The target is a Nudix hydrolase domain-containing protein from Clostridium.

Target sequence: MSNIKFCSIIIKDDFNNILISKRKGKKADEHLWYIFERKIKGRETPEKCANRAIKEDLKTIVFDLNQLCDLNVNEEETLRVFTGSLKEKITCGSNITTYKWISKDDLNDYTFANGELEKINAFFDTI

Starting minibinder sequence: MTAREEEILREFKQILARLREAGRLSNEGKPADPYLDMQQIASAYLRRGHRELAERMMRELRRAAQ

Predicted structure:
């Protein structure tokens, strides 16, 4: 009875480094890092939502999109987590202030927003 | 690594040094940042079976882009 309302995308390279980002927002949150995420709108599939997230936030096309896992946001709503890769140039969209490629070994150098580290750990536990 | 692979790595590092000196290399999303291009070079060597060379290229790229 999965009710998928959100998608997240872990962008990775061939060396399993991942792309994290900072979002425009409150001053209190300026230090927090995020994985790309969107709420599904209309009748789009989770896959189309993931593609839209990357097109809007990085102005590029995602390749090799694969479902990684589903996480409960609350009792009724589910977030689908994908992995994907990039082959073309990245430009920060209007909601992204910066991005950074990090390795698994770098994780402790960054503070992630609530729930984001769970997505990242799901990825690194699978490889 | 072979002697040829060592030579390729040396040339890659020279390119990274010139980019860093010019202020054009960053892992932080600056316009015209060649980071992804350099990353794709390392990926190409990985796909062609040059794993150690490719991994060393990526370590150098991340180091240079700090």
């Amino acid at each position: 009875m999965s009710n998928i309302k959100f998608c997240s995308i872990i962008i990775k390279d061939d060396f399993n480094n991942i792309l994290i980002s900072k979002r425009k927002g409150k001053k209190a949150d300026e230090h927090l890092w995020y994985i790309f995420e969107r709420k599904i709108k209309g009748r789009e599939t989770p896959e189309k939502c993931a593609n839209r997230a990357i097109k809007e936030d990085l102005k590029t096309i995602v390749f090799d999109l694969n479902q990684l896992c589903d996480l409960n946001v609350n009792e009724e709503e589910t977030l689908r987590v994908f992995t994907g890769s990039l082959k073309e140039k990245i430009t920060c969209g209007s909601n992204i202030t910066t991005y950074k490629w990090i390795s698994k070994d770098d994780l402790n150098d960054y503070t992630f927003a609530n729930g984001e580290l769970e997505k990242i750990n799901a990825f690194f536990d699978t490889i | 690594m072979t002697a040829r692979e060592e030579e390729i790595l040396r040339e890659f590092k020279q390119i990274l040094a010139r980019l860093r000196e010019a202020g054009r290399l960053s892992n932080e999303g600056k316009p015209a940042d060649p980071y992804l291009d350099m990353q794709q070079i390392a990926s190409a060597y990985l796909r062609r079976g040059h794993r150690e060379l490719a991994e060393r290229m990526m370590r150098e790229l991340r180091r240079a882009a700090q």

Nothing here is measured in the laboratory; every structure and outcome is a computational prediction.

## Variant 1

Q: Does the Gly29→Ile variant show enhanced affinity over the incumbent, the starting binder?

A: No, predicted affinity is greatly diminished. Gly29 sits in a binder loop and only grazes the target's Cys92, Thr98 and Tyr99. With isoleucine there, no reliable bound arrangement emerges. The loop may need glycine's backbone freedom, or may lack room for a branched side chain.

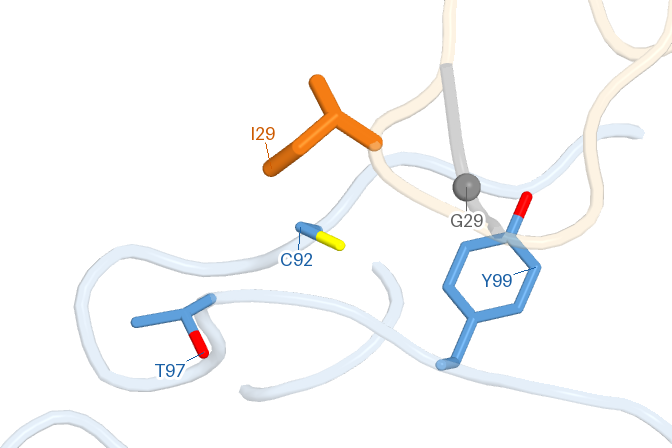
Gly29→Ile, with the old side chain in gray, the new one in orange and target Cys92, Thr97 and Tyr99 in blue. Throughout, dashed lines are the polar contacts of just the one model drawn; the description keeps to bonds found in a majority of the models.

## Variant 2

Q: Is the Pro34→Ala variant worth synthesizing if my goal is tighter binding?

A: Yes, likely worth it: predicted binding improves, and this becomes the incumbent. Neither residue at this position in binder helix 2 touches the target consistently, but nearby binder Leu36 gains a contact with target Lys87. Removing proline's rigid ring may let the start of the helix settle more favorably.

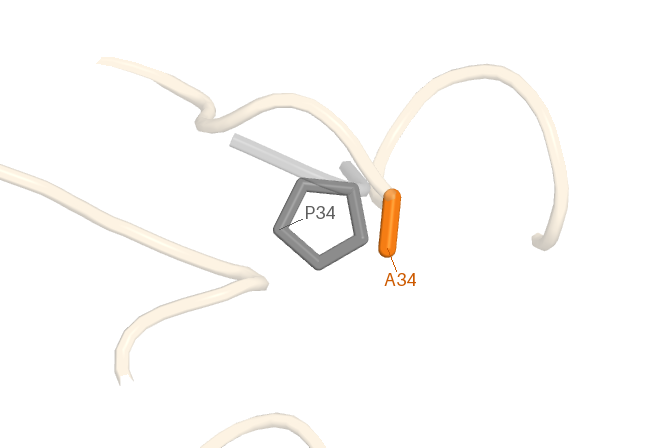
Pro34→Ala, with no target residue close enough to be drawn.

## Variant 3

Q: Which bin does Tyr35→Arg belong in: stronger binder, weaker binder or no change?

A: Weaker binder, by a large predicted margin. Tyr35, in binder helix 2, rests against Trp101 on a target strand. Arginine still reaches that ring, but a flexible, charged side chain is probably a poor substitute for an aromatic face. A salt bridge between binder Arg62 and target Asp106 also disappears.

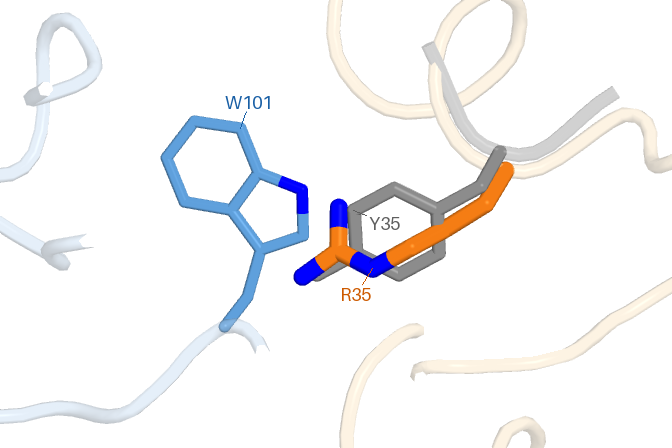
Tyr35→Arg beside target Trp101.

## Variant 4

Q: I need a binder at least as good as the incumbent. Does Gln39→Asp clear that bar?

A: No, it is predicted to fall far short. Gln39, in binder helix 2, hydrogen-bonds to target Asp13 and lies against both that residue and target Trp101. The variant cannot be placed on the target with confidence. Aspartate is shorter, cannot donate that hydrogen bond and probably repels Asp13.

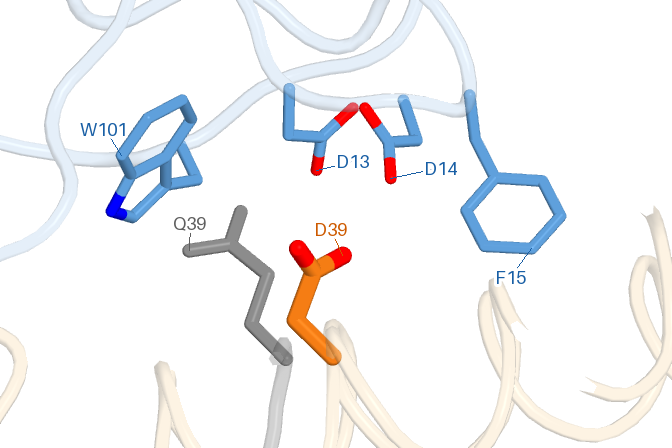
Gln39→Asp with target Asp13, Asp14, Phe15 and Trp101.

## Variant 5

Q: Will Ala54→Val let the binder engage the target more strongly?

A: No, much less strongly in the prediction. Ala54, in binder helix 3, touches Phe15 on a target loop. Valine keeps that contact, but binder Glu55 loses its own with Phe15, and binder Gln39 no longer nestles against target Asp13. The added bulk probably wedges a close fit apart.

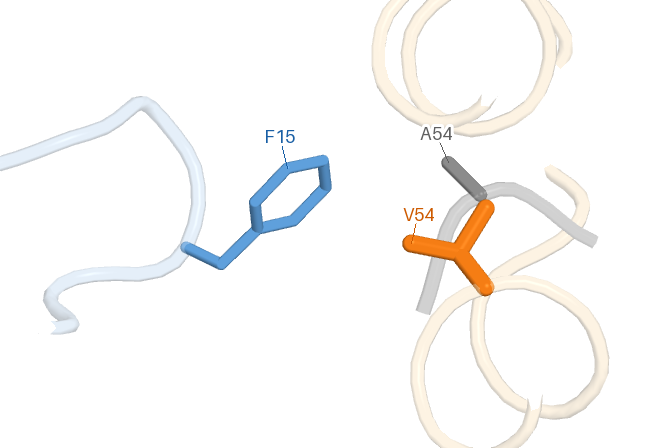
Ala54→Val beside target Phe15.

## Variant 6

Q: Gain, loss or no change from Leu46→Ser?

A: A loss in predicted binding. Leu46, in binder helix 2, covers the target's Asp14 and Phe15, whereas serine reaches only Phe15. A small polar side chain likely gives the aromatic ring less hydrophobic shelter.

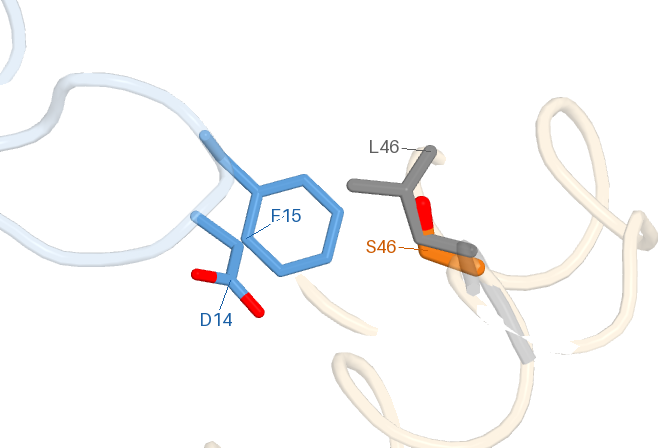
Leu46→Ser with target Asp14 and Phe15.

## Variant 7

Q: Does the Met58→Leu variant show enhanced affinity over the incumbent?

A: No, predicted affinity is comparable, so the incumbent keeps Met58. From binder helix 3, both side chains lean on target Phe15. Their similar size and nonpolar character seem to make them interchangeable here.

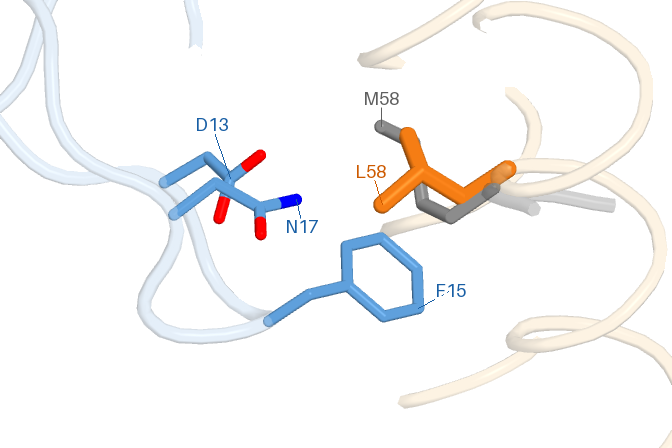
Met58→Leu with target Asp13, Phe15 and Asn17.

## Variant 8

Q: If I want tighter binding, is the Ala54→Lys variant worth synthesizing?

A: No, it is expected to bind far worse. Alanine's compact contact with target Phe15 gives way to a complex too uncertain to interpret. Lysine is long and charged, and probably cannot fit where even valine seems crowded.

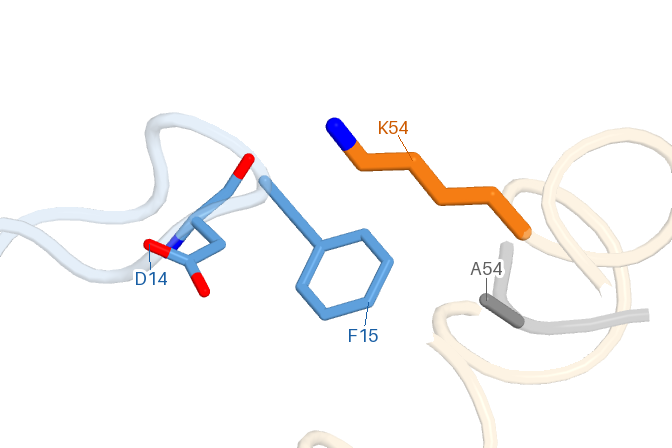
Ala54→Lys laid onto the incumbent's pose, with target Asp14 and Phe15.

## Variant 9

Q: How would you sort Ala54→Tyr: stronger binder, weaker binder or no change?

A: A much weaker binder, as modelled. An aromatic ring could in principle pair with target Phe15, which alanine touches, but no dependable binding mode appears. Branched, charged and aromatic replacements all fare badly here, pointing to size as the shared problem.

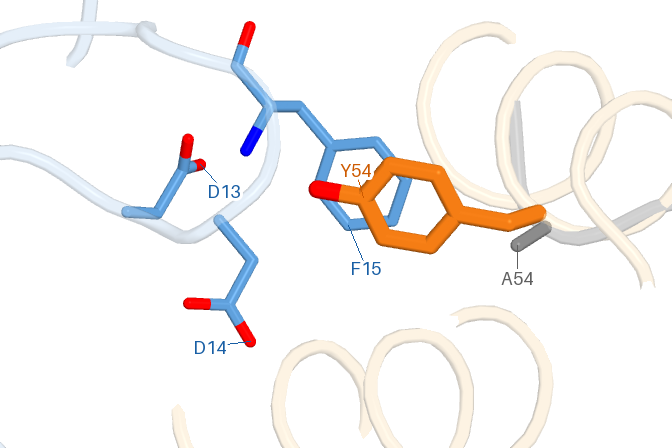
Ala54→Tyr laid onto the incumbent's pose, with target Asp13, Asp14 and Phe15.

## Variant 10

Q: I need to at least match the incumbent. Does the Gln39→Lys variant manage that?

A: No, its predicted binding falls well short. Lysine offers a charge opposite to that of target Asp13, yet the binder finds no convincing placement. Glutamine's hydrogen-bond geometry and its fit beside target Trp101 may matter more than charge attraction.

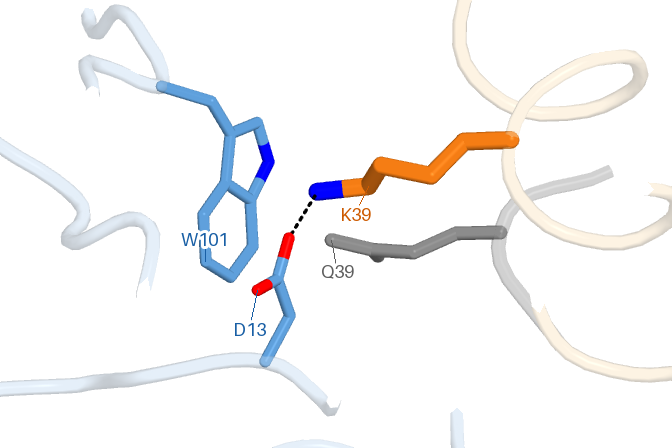
Gln39→Lys with target Asp13 and Trp101.

## Variant 11

Q: Will Met58→Tyr let the binder engage the target more strongly?

A: No, less strongly, according to the prediction. Tyrosine keeps methionine's contact with target Phe15 and also touches and hydrogen-bonds to target Asn17. However, binder Leu36 loses contact with target Lys87. The larger, stiffer side chain may shift the binder enough to outweigh the new bond.

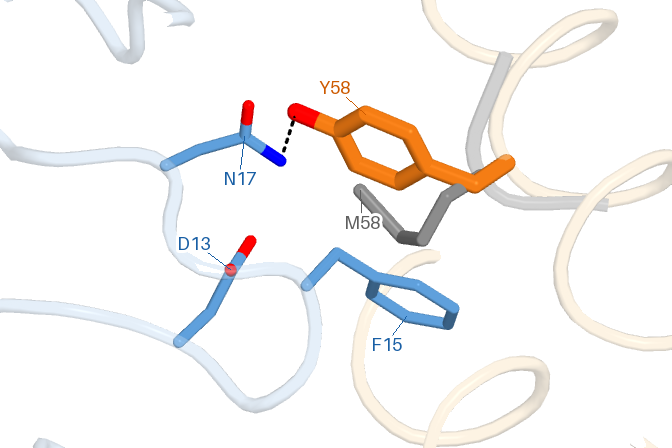
Met58→Tyr with target Asp13, Phe15 and Asn17.

## Variant 12

Q: Gain, loss or no change from Ser43→Trp?

A: A large predicted loss. Ser43, in binder helix 2, sits against target Asp14 and hydrogen-bonds to it. With tryptophan, no trustworthy complex emerges. The mutation removes the hydroxyl and likely puts a bulky ring where the target loop leaves little room.

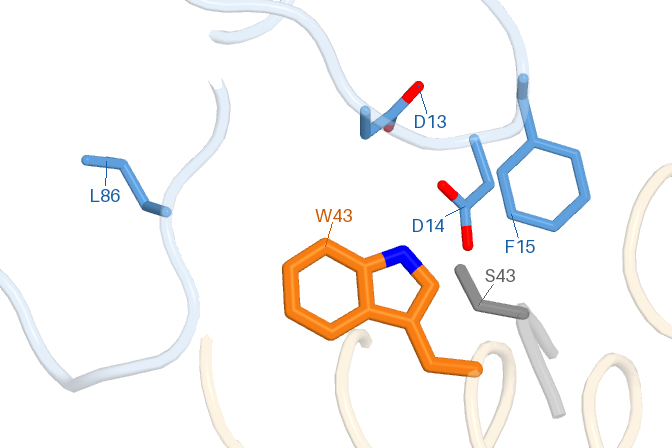
Ser43→Trp with target Asp13, Asp14, Phe15 and Leu86.

## Variant 13

Q: Does the Gln39→Arg variant show enhanced affinity over the incumbent?

A: No, computed affinity is diminished, though less than with aspartate or lysine. Arginine still touches the target's Asp13 and Trp101, and replaces the hydrogen bond to Asp13 with a salt bridge. Meanwhile, binder Leu36 loses the target's Lys87 and Glu88, and binder Ser43 no longer rests against target Asp14. Accommodating the longer side chain seems to disturb the surrounding interface.

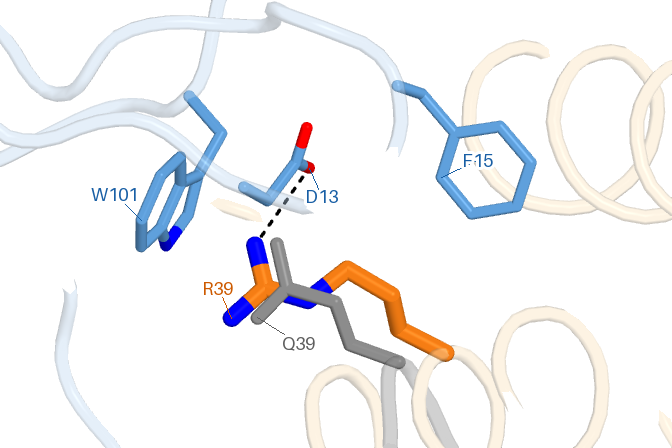
Gln39→Arg with target Asp13, Phe15 and Trp101.

## Variant 14

Q: Is the Arg24→Leu variant worth synthesizing for tighter binding?

A: Yes, probably: it is predicted to bind better and becomes the incumbent, retaining Pro34→Ala. Position 24 lies in a binder loop, where neither arginine nor leucine makes a lasting contact with the target. The contacts do not explain this gain.

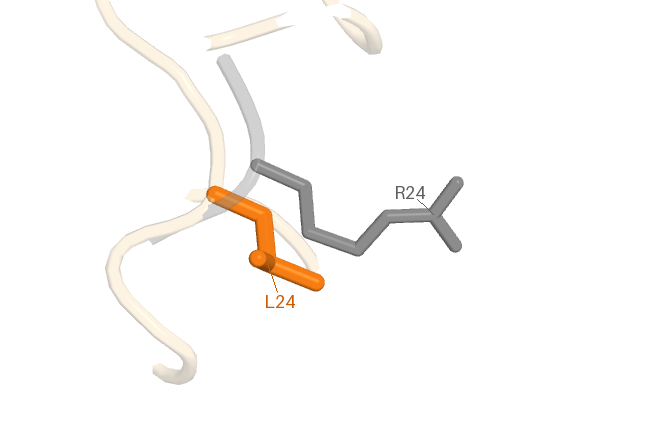
Arg24→Leu, with no target residue near enough to be shown.

## Variant 15

Q: Where does Ala42→Ile belong: stronger binder, weaker binder or no change?

A: Weaker binder, with a steep predicted drop. Ala42, in binder helix 2, touches target Phe15, as does isoleucine. But binder Gln39 and Ser43 lose their close fit against target Asp13 and Asp14, respectively, and binder Arg47 loses its salt bridge to Asp14. As at position 54, extra bulk probably holds the binder away from this loop.

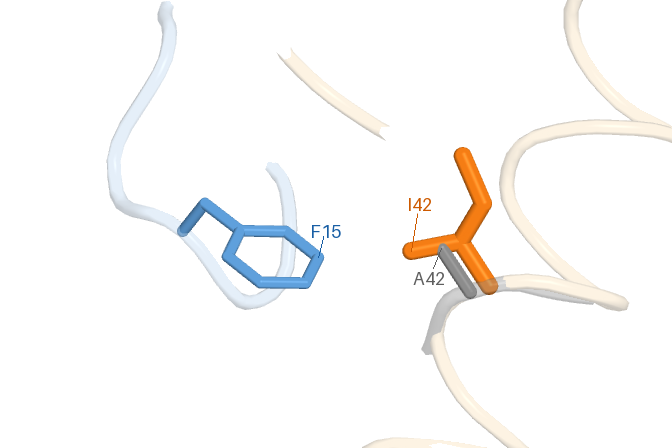
Ala42→Ile beside target Phe15.

## Variant 16

Q: I need a binder at least as good as the incumbent. Does Leu36→Trp clear that bar?

A: Yes, it surpasses it in predicted binding and becomes the incumbent. Leu36, in binder helix 2, has only a small footprint, at target Glu88. Tryptophan spreads across the target loop formed by Leu86, Lys87, Glu88 and Lys89, and binder Asp33 gains a backbone hydrogen bond to Lys89.

In exchange, binder Gln39 sits less closely against target Asp13, and binder Gln40 loses its hydrogen bond to the backbone of target Leu86. The broad ring, which can lie along the nonpolar parts of even charged residues, appears to more than repay these losses.

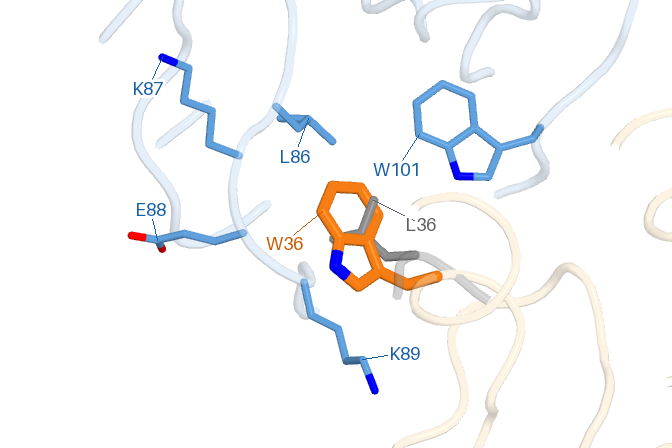
Leu36→Trp with target Leu86, Lys87, Glu88, Lys89 and Trp101.

## What the target wants

The best design carries Arg24→Leu + Pro34→Ala + Leu36→Trp and is predicted to bind far better than the starting binder, with a confidently modelled interface.

Final sequence: MTAREEEILREFKQILARLREAGLLSNEGKPADAYWDMQQIASAYLRRGHRELAERMMRELRRAAQ

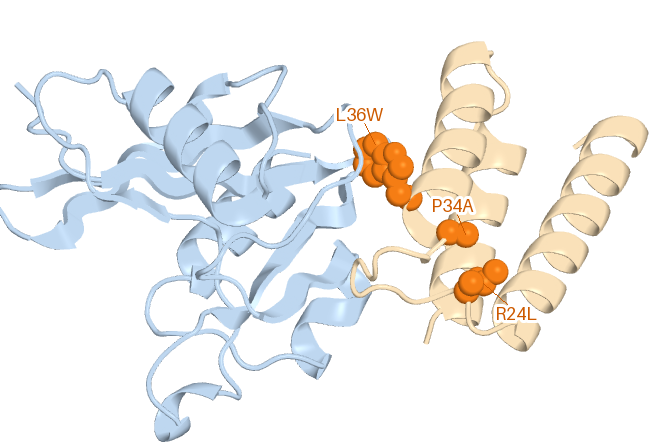
The final complex, with the target in pale blue, the binder in pale orange and binder Leu24, Ala34 and Trp36 as orange spheres.

The predictions favor a snug, mostly nonpolar pocket around target Phe15: alanine at binder positions 42 and 54, leucine at 46, and methionine or leucine at 58. Beside it, they favor well-fitted polar partners for the target's acids, with binder Gln39 bonding to Asp13, and binder Ser43 and Arg47 to Asp14. Target Trp101 is met by the binder's aromatic Tyr35 and by Asn27, which hydrogen-bonds to its backbone. The roles of Asn27 and Arg47 rest on modelled contacts alone, since no variant changes them.

Added bulk is favored at binder position 36, where tryptophan covers the target loop from Leu86 to Lys89. Binder Ala34 and Leu24 also help without steadily touching the target.

The predictions argue against enlarging the binder's Gly29, Ala42, Ser43 or Ala54, placing a charge at 35 or 39, shrinking Leu46 to serine, or putting tyrosine at 58. A new hydrogen bond or salt bridge does not by itself improve predicted binding, so each must be weighed against what happens across the rest of the interface.